Minibinder variants against Evtepia sporulation protein YqfC

The binder covered a patch of YqfC, a sporulation protein from Evtepia, made up of two strand segments and their neighbouring loops. The patch offered nonpolar side chains alongside backbone groups free to hydrogen-bond. All structures and binding outcomes described here were computed, and none was measured in an experiment.

Target sequence: MEKNPRKESLLEKTAHTFDLPADAVAGLPRVELLGDRELRMENHKGILAYGREEIHVSGGRLIVRITGTELELRAMNAGELLITGHICTVELT

Starting binder, 91 residues: SLLPMTEEEAEELREKLLEIKKMDFATVEEAIQEILKLLNEYTKKYDIIVFFDIDYEKNTIIVEVDILMVDGSIKIVKVLFKIKELEELLQ

Here is the predicted structure of the unmutated complex.
Amino acid sequence: MEKNPRKESLLEKTAHTFDLPADAVAGLPRVELLGDRELRMENHKGILAYGREEIHVSGGRLIVRITGTELELRAMNAGELLITGHICTVELT
Amino acid sequence: SLLPMTEEEAEELREKLLEIKKMDFATVEEAIQEILKLLNEYTKKYDIIVFFDIDYEKNTIIVEVDILMVDGSIKIVKVLFKIKELEELLQ
């Protein structure tokens, strides 16, 4: 009874029907790419590993693994971060 | 909900960043990892924004922390890290 499938389904239908992002209603991490040059993440839970060719960011129940070259963290706060560089892969694990 | 900082807490953050500045790092990446260990904790608790300016050619890192203070003002803590290559440290 604590998990209401009808309630969750309604939220997803509302997001799709009105072009609302699903992460806005569930607090899920949001990863946005501007081509292969910039990555912005919202609702992150901290940077777990940092290197010029590989960065790991916690999204809570998943880890976002970013690979590339010349990767640089530009900014972060509690829920947002910005990475620039030449992005090759973004993996969810 | 994130907290504003007192003057004492903001000064404590500055002091912790300066302690990291005293450490020896082999690479710029190692320094950033140590800085992030500290700042990951602060971003979880306090209303701050952190900016990084990383220069691998000069081996410098500029960290700027914009801090919401309890009186509603914004305090800026800015620290420059100069990372010496291991060969220079062993001379």

In the starting model, the binder's second helix lay across target I47, Y50 and L73. Its first strand paired with the target, with backbone hydrogen bonds running from binder V50 to target M76 and from binder F52 to target R74. Below, residues belong to the binder unless marked as the target's.

Design 1. With L36→N and I49→V, the starting design was predicted to remain much the better binder. L36, in the second helix, had rested against target I47, Y50 and L73, whereas asparagine reached only the first of these. Strand position 49 grazed target M76 and N77 either way, and V50 lost its packing against target M76. A polar amide in a nonpolar cluster was the likelier cause, though the swaps were not separated.

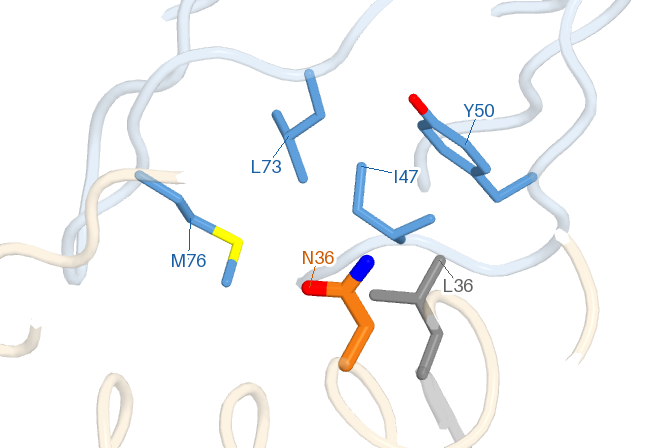
L36→N, with the old side chain in gray, the new one in orange, and target I47, Y50, L73 and M76 in blue. Dashes in these pictures mark polar contacts in a single prediction; the text counts only contacts that most of the models share.

Design 2. Once I32→M was made, the predicted interaction was strengthened, and this became the best design so far. Both side chains leaned from the second helix onto target Y50, and N40 gained a contact with target G46. Flexible, unbranched methionine may have fitted the tyrosine ring more comfortably than isoleucine.

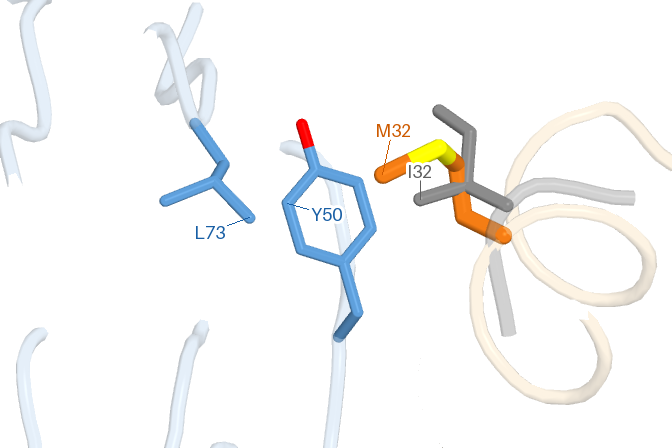
I32→M beside target Y50 and L73.

Design 3. The modelled interface for T43→N with F51→I was far worse than that of the best design so far. T43 on the helix had touched target N77, and F51 on the strand had covered target A75. The variant could not be placed reliably on the target, so its contacts offered no explanation, and neither swap could be singled out.

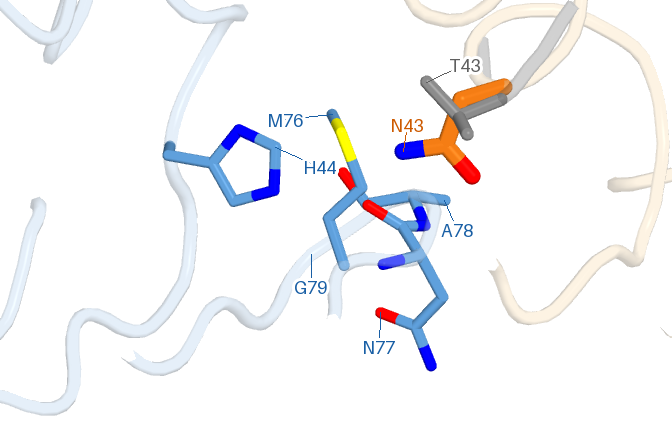
T43→N laid onto the earlier design's pose, near target H44, M76, N77 and A78.

Design 4. With Q33→T and I48→R, predicted affinity was severely compromised. Q33 had lain against target Y50, but threonine made no lasting contact from that helix position. Strand residue 48 stayed at the fringe, its light contacts shifting from target M76 and N77 to N77 and A78. T43 moved from target N77 to A78, while I49 picked up target N77. The lost tyrosine contact may have mattered, as may this rearrangement.

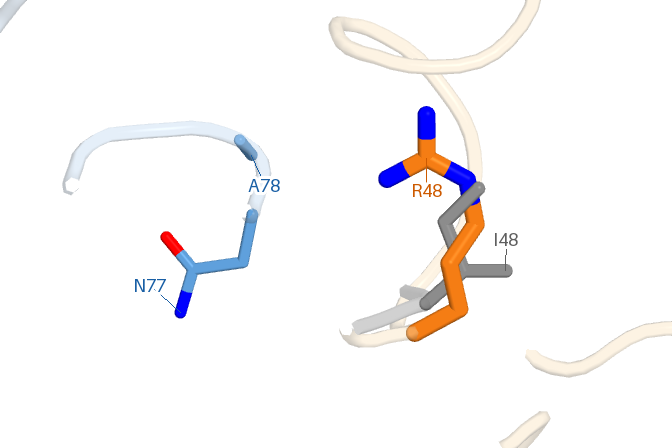
I48→R beside target N77 and A78.

Design 5. In the model, E29→L and K44→D appeared to leave the binder far worse at binding. Leucine kept the contact with target G51 and added target Y50, while aspartate, at the other end of the helix, lost a faint contact with target K45. These small changes did not explain so large a drop; altered charge or aspartate's poor fit to helices may have contributed.

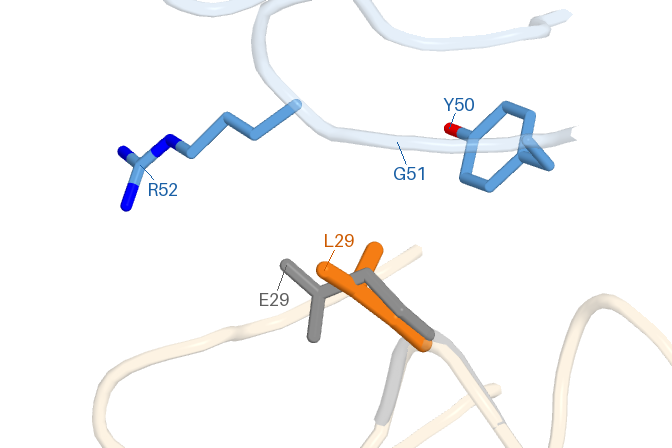
E29→L near target Y50, G51 and R52, with the old binder laid onto the new pose.

Design 6. With F52→L and Y56→F, the binder was predicted to bind much less tightly. F52 had spanned target L73 and M76; leucine kept the backbone bond to target R74 but no longer reached the methionine. Loop residue 56 met target R52 with or without its hydroxyl. Reduced nonpolar coverage at position 52 was a plausible cause, although neither swap was tested alone.

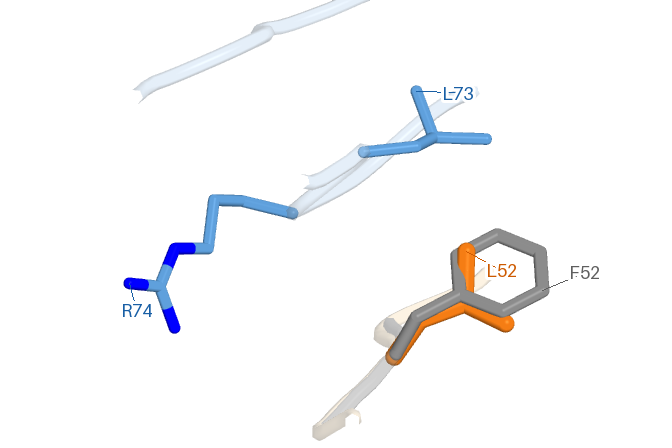
F52→L near target L73 and R74, with the old binder laid onto the new pose.

Design 7. With E29→D and L39→M, the best design so far was outperformed in predicted binding, and both swaps were carried forward alongside M32. Aspartate stayed against target G51 and added a hydrogen bond to the backbone of target R52, perhaps because the shorter side chain positioned its carboxylate better. Further along the helix, M39 brushed target M76, where leucine had made no stable contact. Either swap could have supplied the gain.

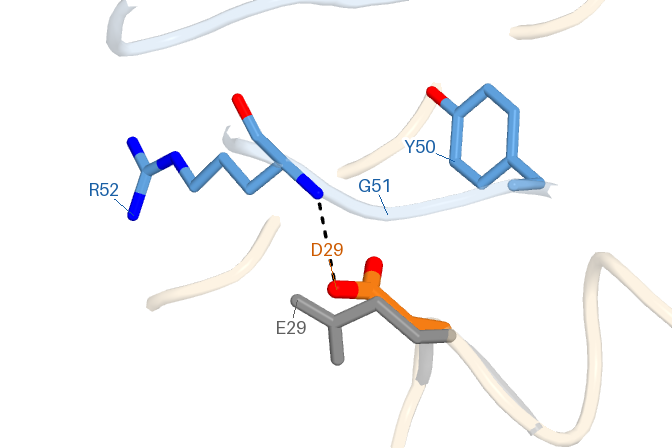
E29→D near target Y50, G51 and R52, with the old binder laid onto the new pose.

Design 8. Once I48→H and F52→R were made, the predicted interaction was badly undermined. I48 had only skimmed target M76 and N77, while F52 had sat on target L73 and M76. No dependable arrangement of the new complex emerged. Placing a charge on that nonpolar pair was probably costly, but this inference rested on the old contacts alone.

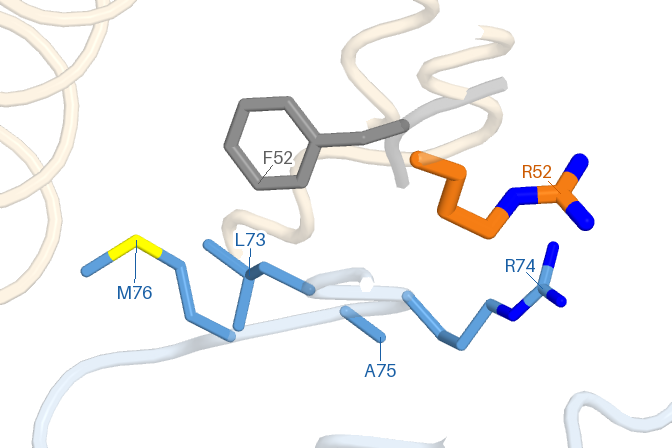
F52→R laid onto the earlier design's pose, near target L73, R74, A75 and M76.

Design 9. The computed interface for Q33→N with K44→A was better than that of the best design so far, and both swaps were kept. Asparagine preserved glutamine's packing against target Y50 and its hydrogen bond to that residue's backbone. Alanine gave up a glancing contact with target K45, possibly easing repulsion between the lysines. Elsewhere, target R6 gained a salt bridge with D47 and packing from I49. The credit could not be divided between the swaps.

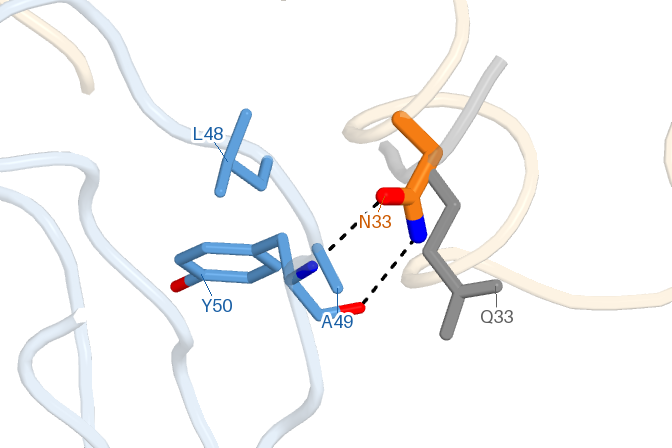
Q33→N beside target L48, A49 and Y50.

Design 10. With D47→G and I49→T, predicted affinity was essentially unaltered, and neither swap was kept. Glycine in the loop lost all of aspartate's contacts with target R6, including the salt bridge, and residue 49 switched from target R6 to N77. The arginine contacts therefore seemed dispensable, unless the new contact made up for them.

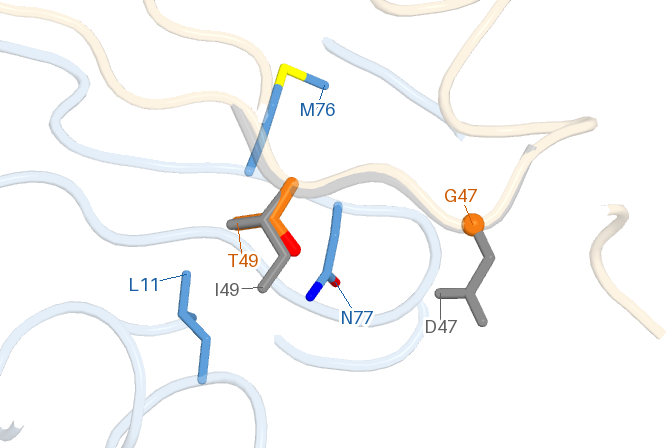
I49→T and D47→G near target L11, M76 and N77, with the old binder laid onto the new pose.

Design 11. In the model, I48→W and F52→Y left the binder worse at binding. Tryptophan lost the backbone hydrogen bond from position 48 to target R6 and only grazed target N77. Tyrosine held on to target L73 and R74 but, like leucine earlier, lost target M76. The contacts of N40 with target G46 and T43 with target M76 also went, as did the D47 salt bridge. A hydroxyl may have suited this nonpolar spot poorly, though the bulky tryptophan could also have been responsible.

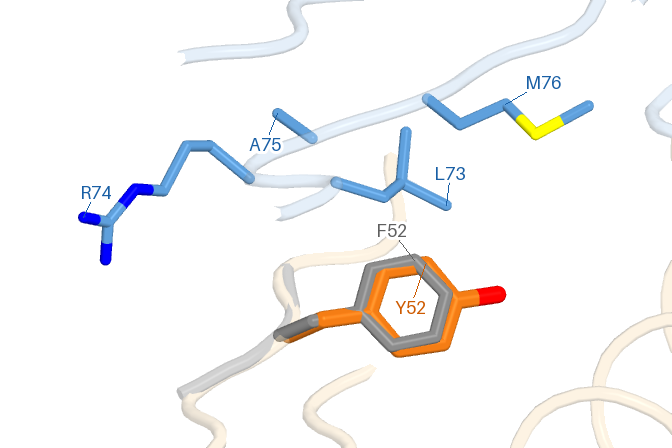
F52→Y beside target L73, R74, A75 and M76.

Design 12. With L68→F, the binder was expected to bind about as tightly as before, and the swap was not retained. This second-strand position made no persistent target contact with either side chain. The D47 salt bridge and I49 packing with target R6 disappeared at no evident cost.

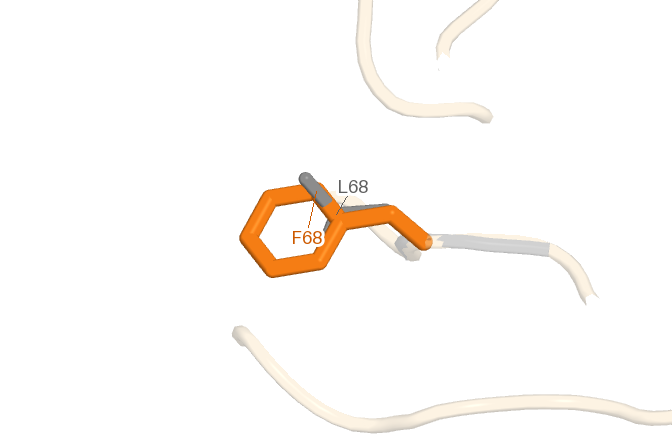
L68→F, with the old binder laid onto the new pose and no target residue close enough to draw.

Design 13. With I54→N, the best design so far was roughly matched in predicted binding and stayed in place. I54, on the first strand, had pressed against target Y50, whereas asparagine only skimmed target Y50 and E72. The same two contacts with target R6 dropped out. Nonpolar packing from position 54 apparently contributed little.

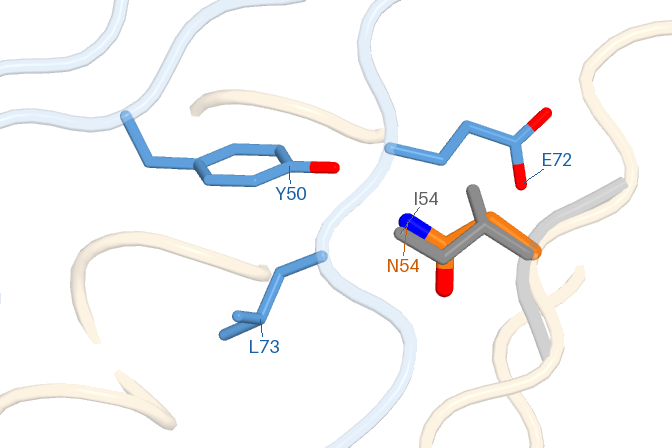
I54→N beside target Y50, E72 and L73.

Design 14. Once L68→K was made, the predicted interaction was preserved at about the same strength, and leucine was retained. Neither residue engaged the target steadily, which probably explained why a charge was tolerated as readily as an aromatic ring. The salt bridge and I49 packing with target R6 were again absent.

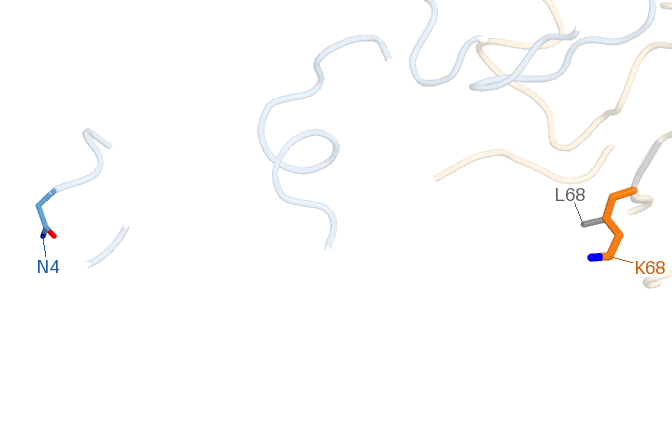
L68→K with target N4.

Design 15. The modelled interface for T43→D was worse than that of the best design so far. Threonine had packed against target M76 and N77; aspartate kept both, reached target A78 and hydrogen-bonded to its backbone. The added contacts did not account for the decline. Partly shielding a carboxylate from water may have cost more than the new bond returned.

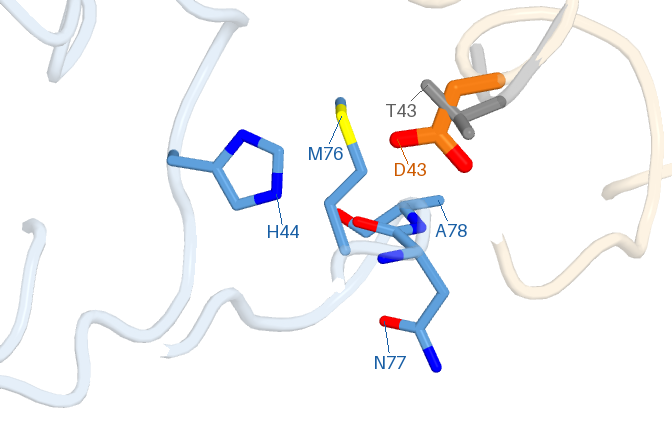
T43→D beside target H44, M76, N77 and A78.

Design 16. With V50→F, predicted affinity was compromised. The strand kept its backbone bond to target M76, but phenylalanine lost valine's packing there. M39 gained contacts with target L73 and M76, while L36 lost the former, T43 lost the latter and the D47 salt bridge broke. The ring was probably too large for the site and disturbed its neighbours.

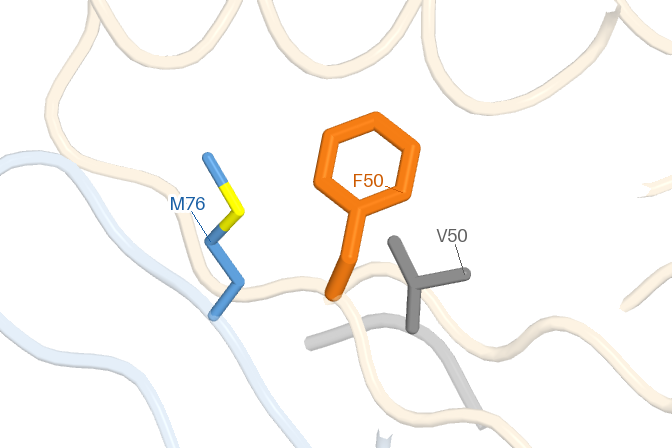
V50→F beside target M76.

Design 17. In the model, I48→Y and V50→N appeared to weaken binding. Asparagine, like phenylalanine, kept the backbone bond to target M76 without packing against it. Tyrosine exchanged the backbone bond to target R6 for light contact with target M76 and N77. T43 slid from those two residues to target A78, and the D47 salt bridge was lost. This fitted a preference for a small nonpolar residue at position 50, without excluding an effect of the tyrosine.

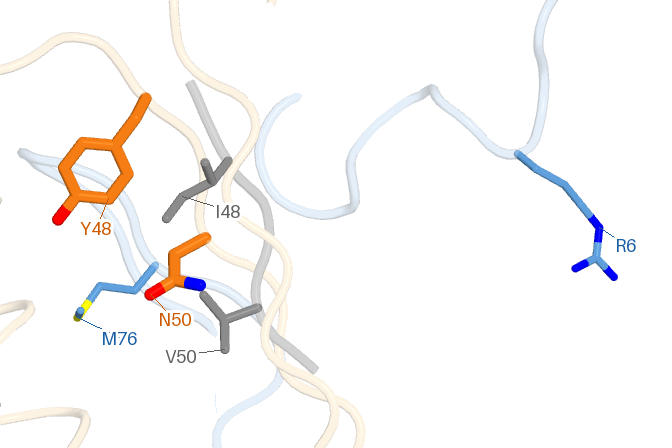
V50→N and I48→Y beside target R6 and M76.

Design 18. With V28→P and I49→T, the binder was predicted to bind about as tightly as the best design so far, which stood. Position 28 had no stable target contact before or after, and proline may have been tolerated because it sat near the start of the helix. Residue 49 again moved from target R6 to N77, D29 gained contact with target Y50, and the D47 salt bridge disappeared.

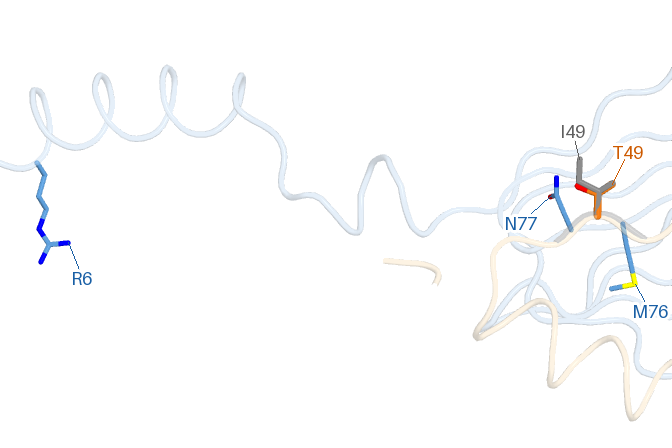
I49→T beside target R6, M76 and N77.

The best overall was design 9, which carried E29→D, I32→M, Q33→N, L39→M and K44→A. Its interface was modelled with confidence, and its predicted binding was far better than that of the start.

Final sequence: SLLPMTEEEAEELREKLLEIKKMDFATVDEAMNEILKLMNEYTAKYDIIVFFDIDYEKNTIIVEVDILMVDGSIKIVKVLFKIKELEELLQ

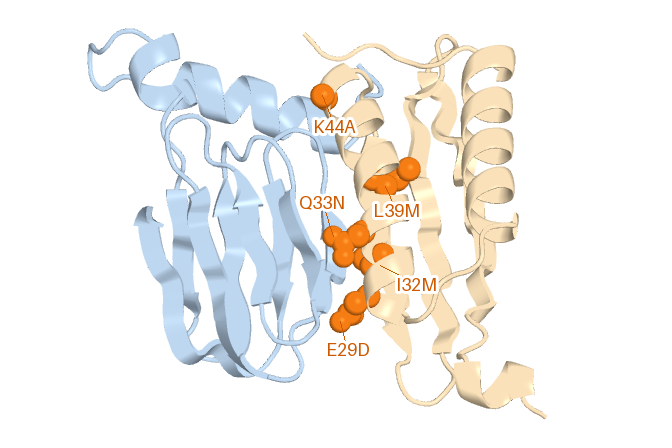
The whole final complex, with the target in pale blue, the binder in pale orange and side chains that differ from the start as orange spheres.

The predictions favored nonpolar coverage of target I47, Y50, L73 and M76, framed by hydrogen bonds to the target's backbone. On the helix, that meant methionine at 32 and leucine at 36, with short polar side chains at 29, 33 and 40 bonding to the backbone of target R52, Y50 and I47. On the strand, it meant compact valine at 50 and phenylalanine at 52, each combining backbone pairing with packing against target M76. Of the retained swaps, only I32→M was isolated; D29 arrived with M39, and N33 with A44.

The predictions disfavored aspartate at 43 and a bulky ring at 50. In paired swaps, they also went against polar residues at 36 or 50 and every replacement tried for F52. Replacements of I48 fared poorly too, but always accompanied another interface change. Positions 28, 47, 49, 54 and 68 tolerated change, and the salt bridge to target R6 seemed optional. Preserving the close fit around target L73 and M76 appeared to count for more than adding contacts at the rim.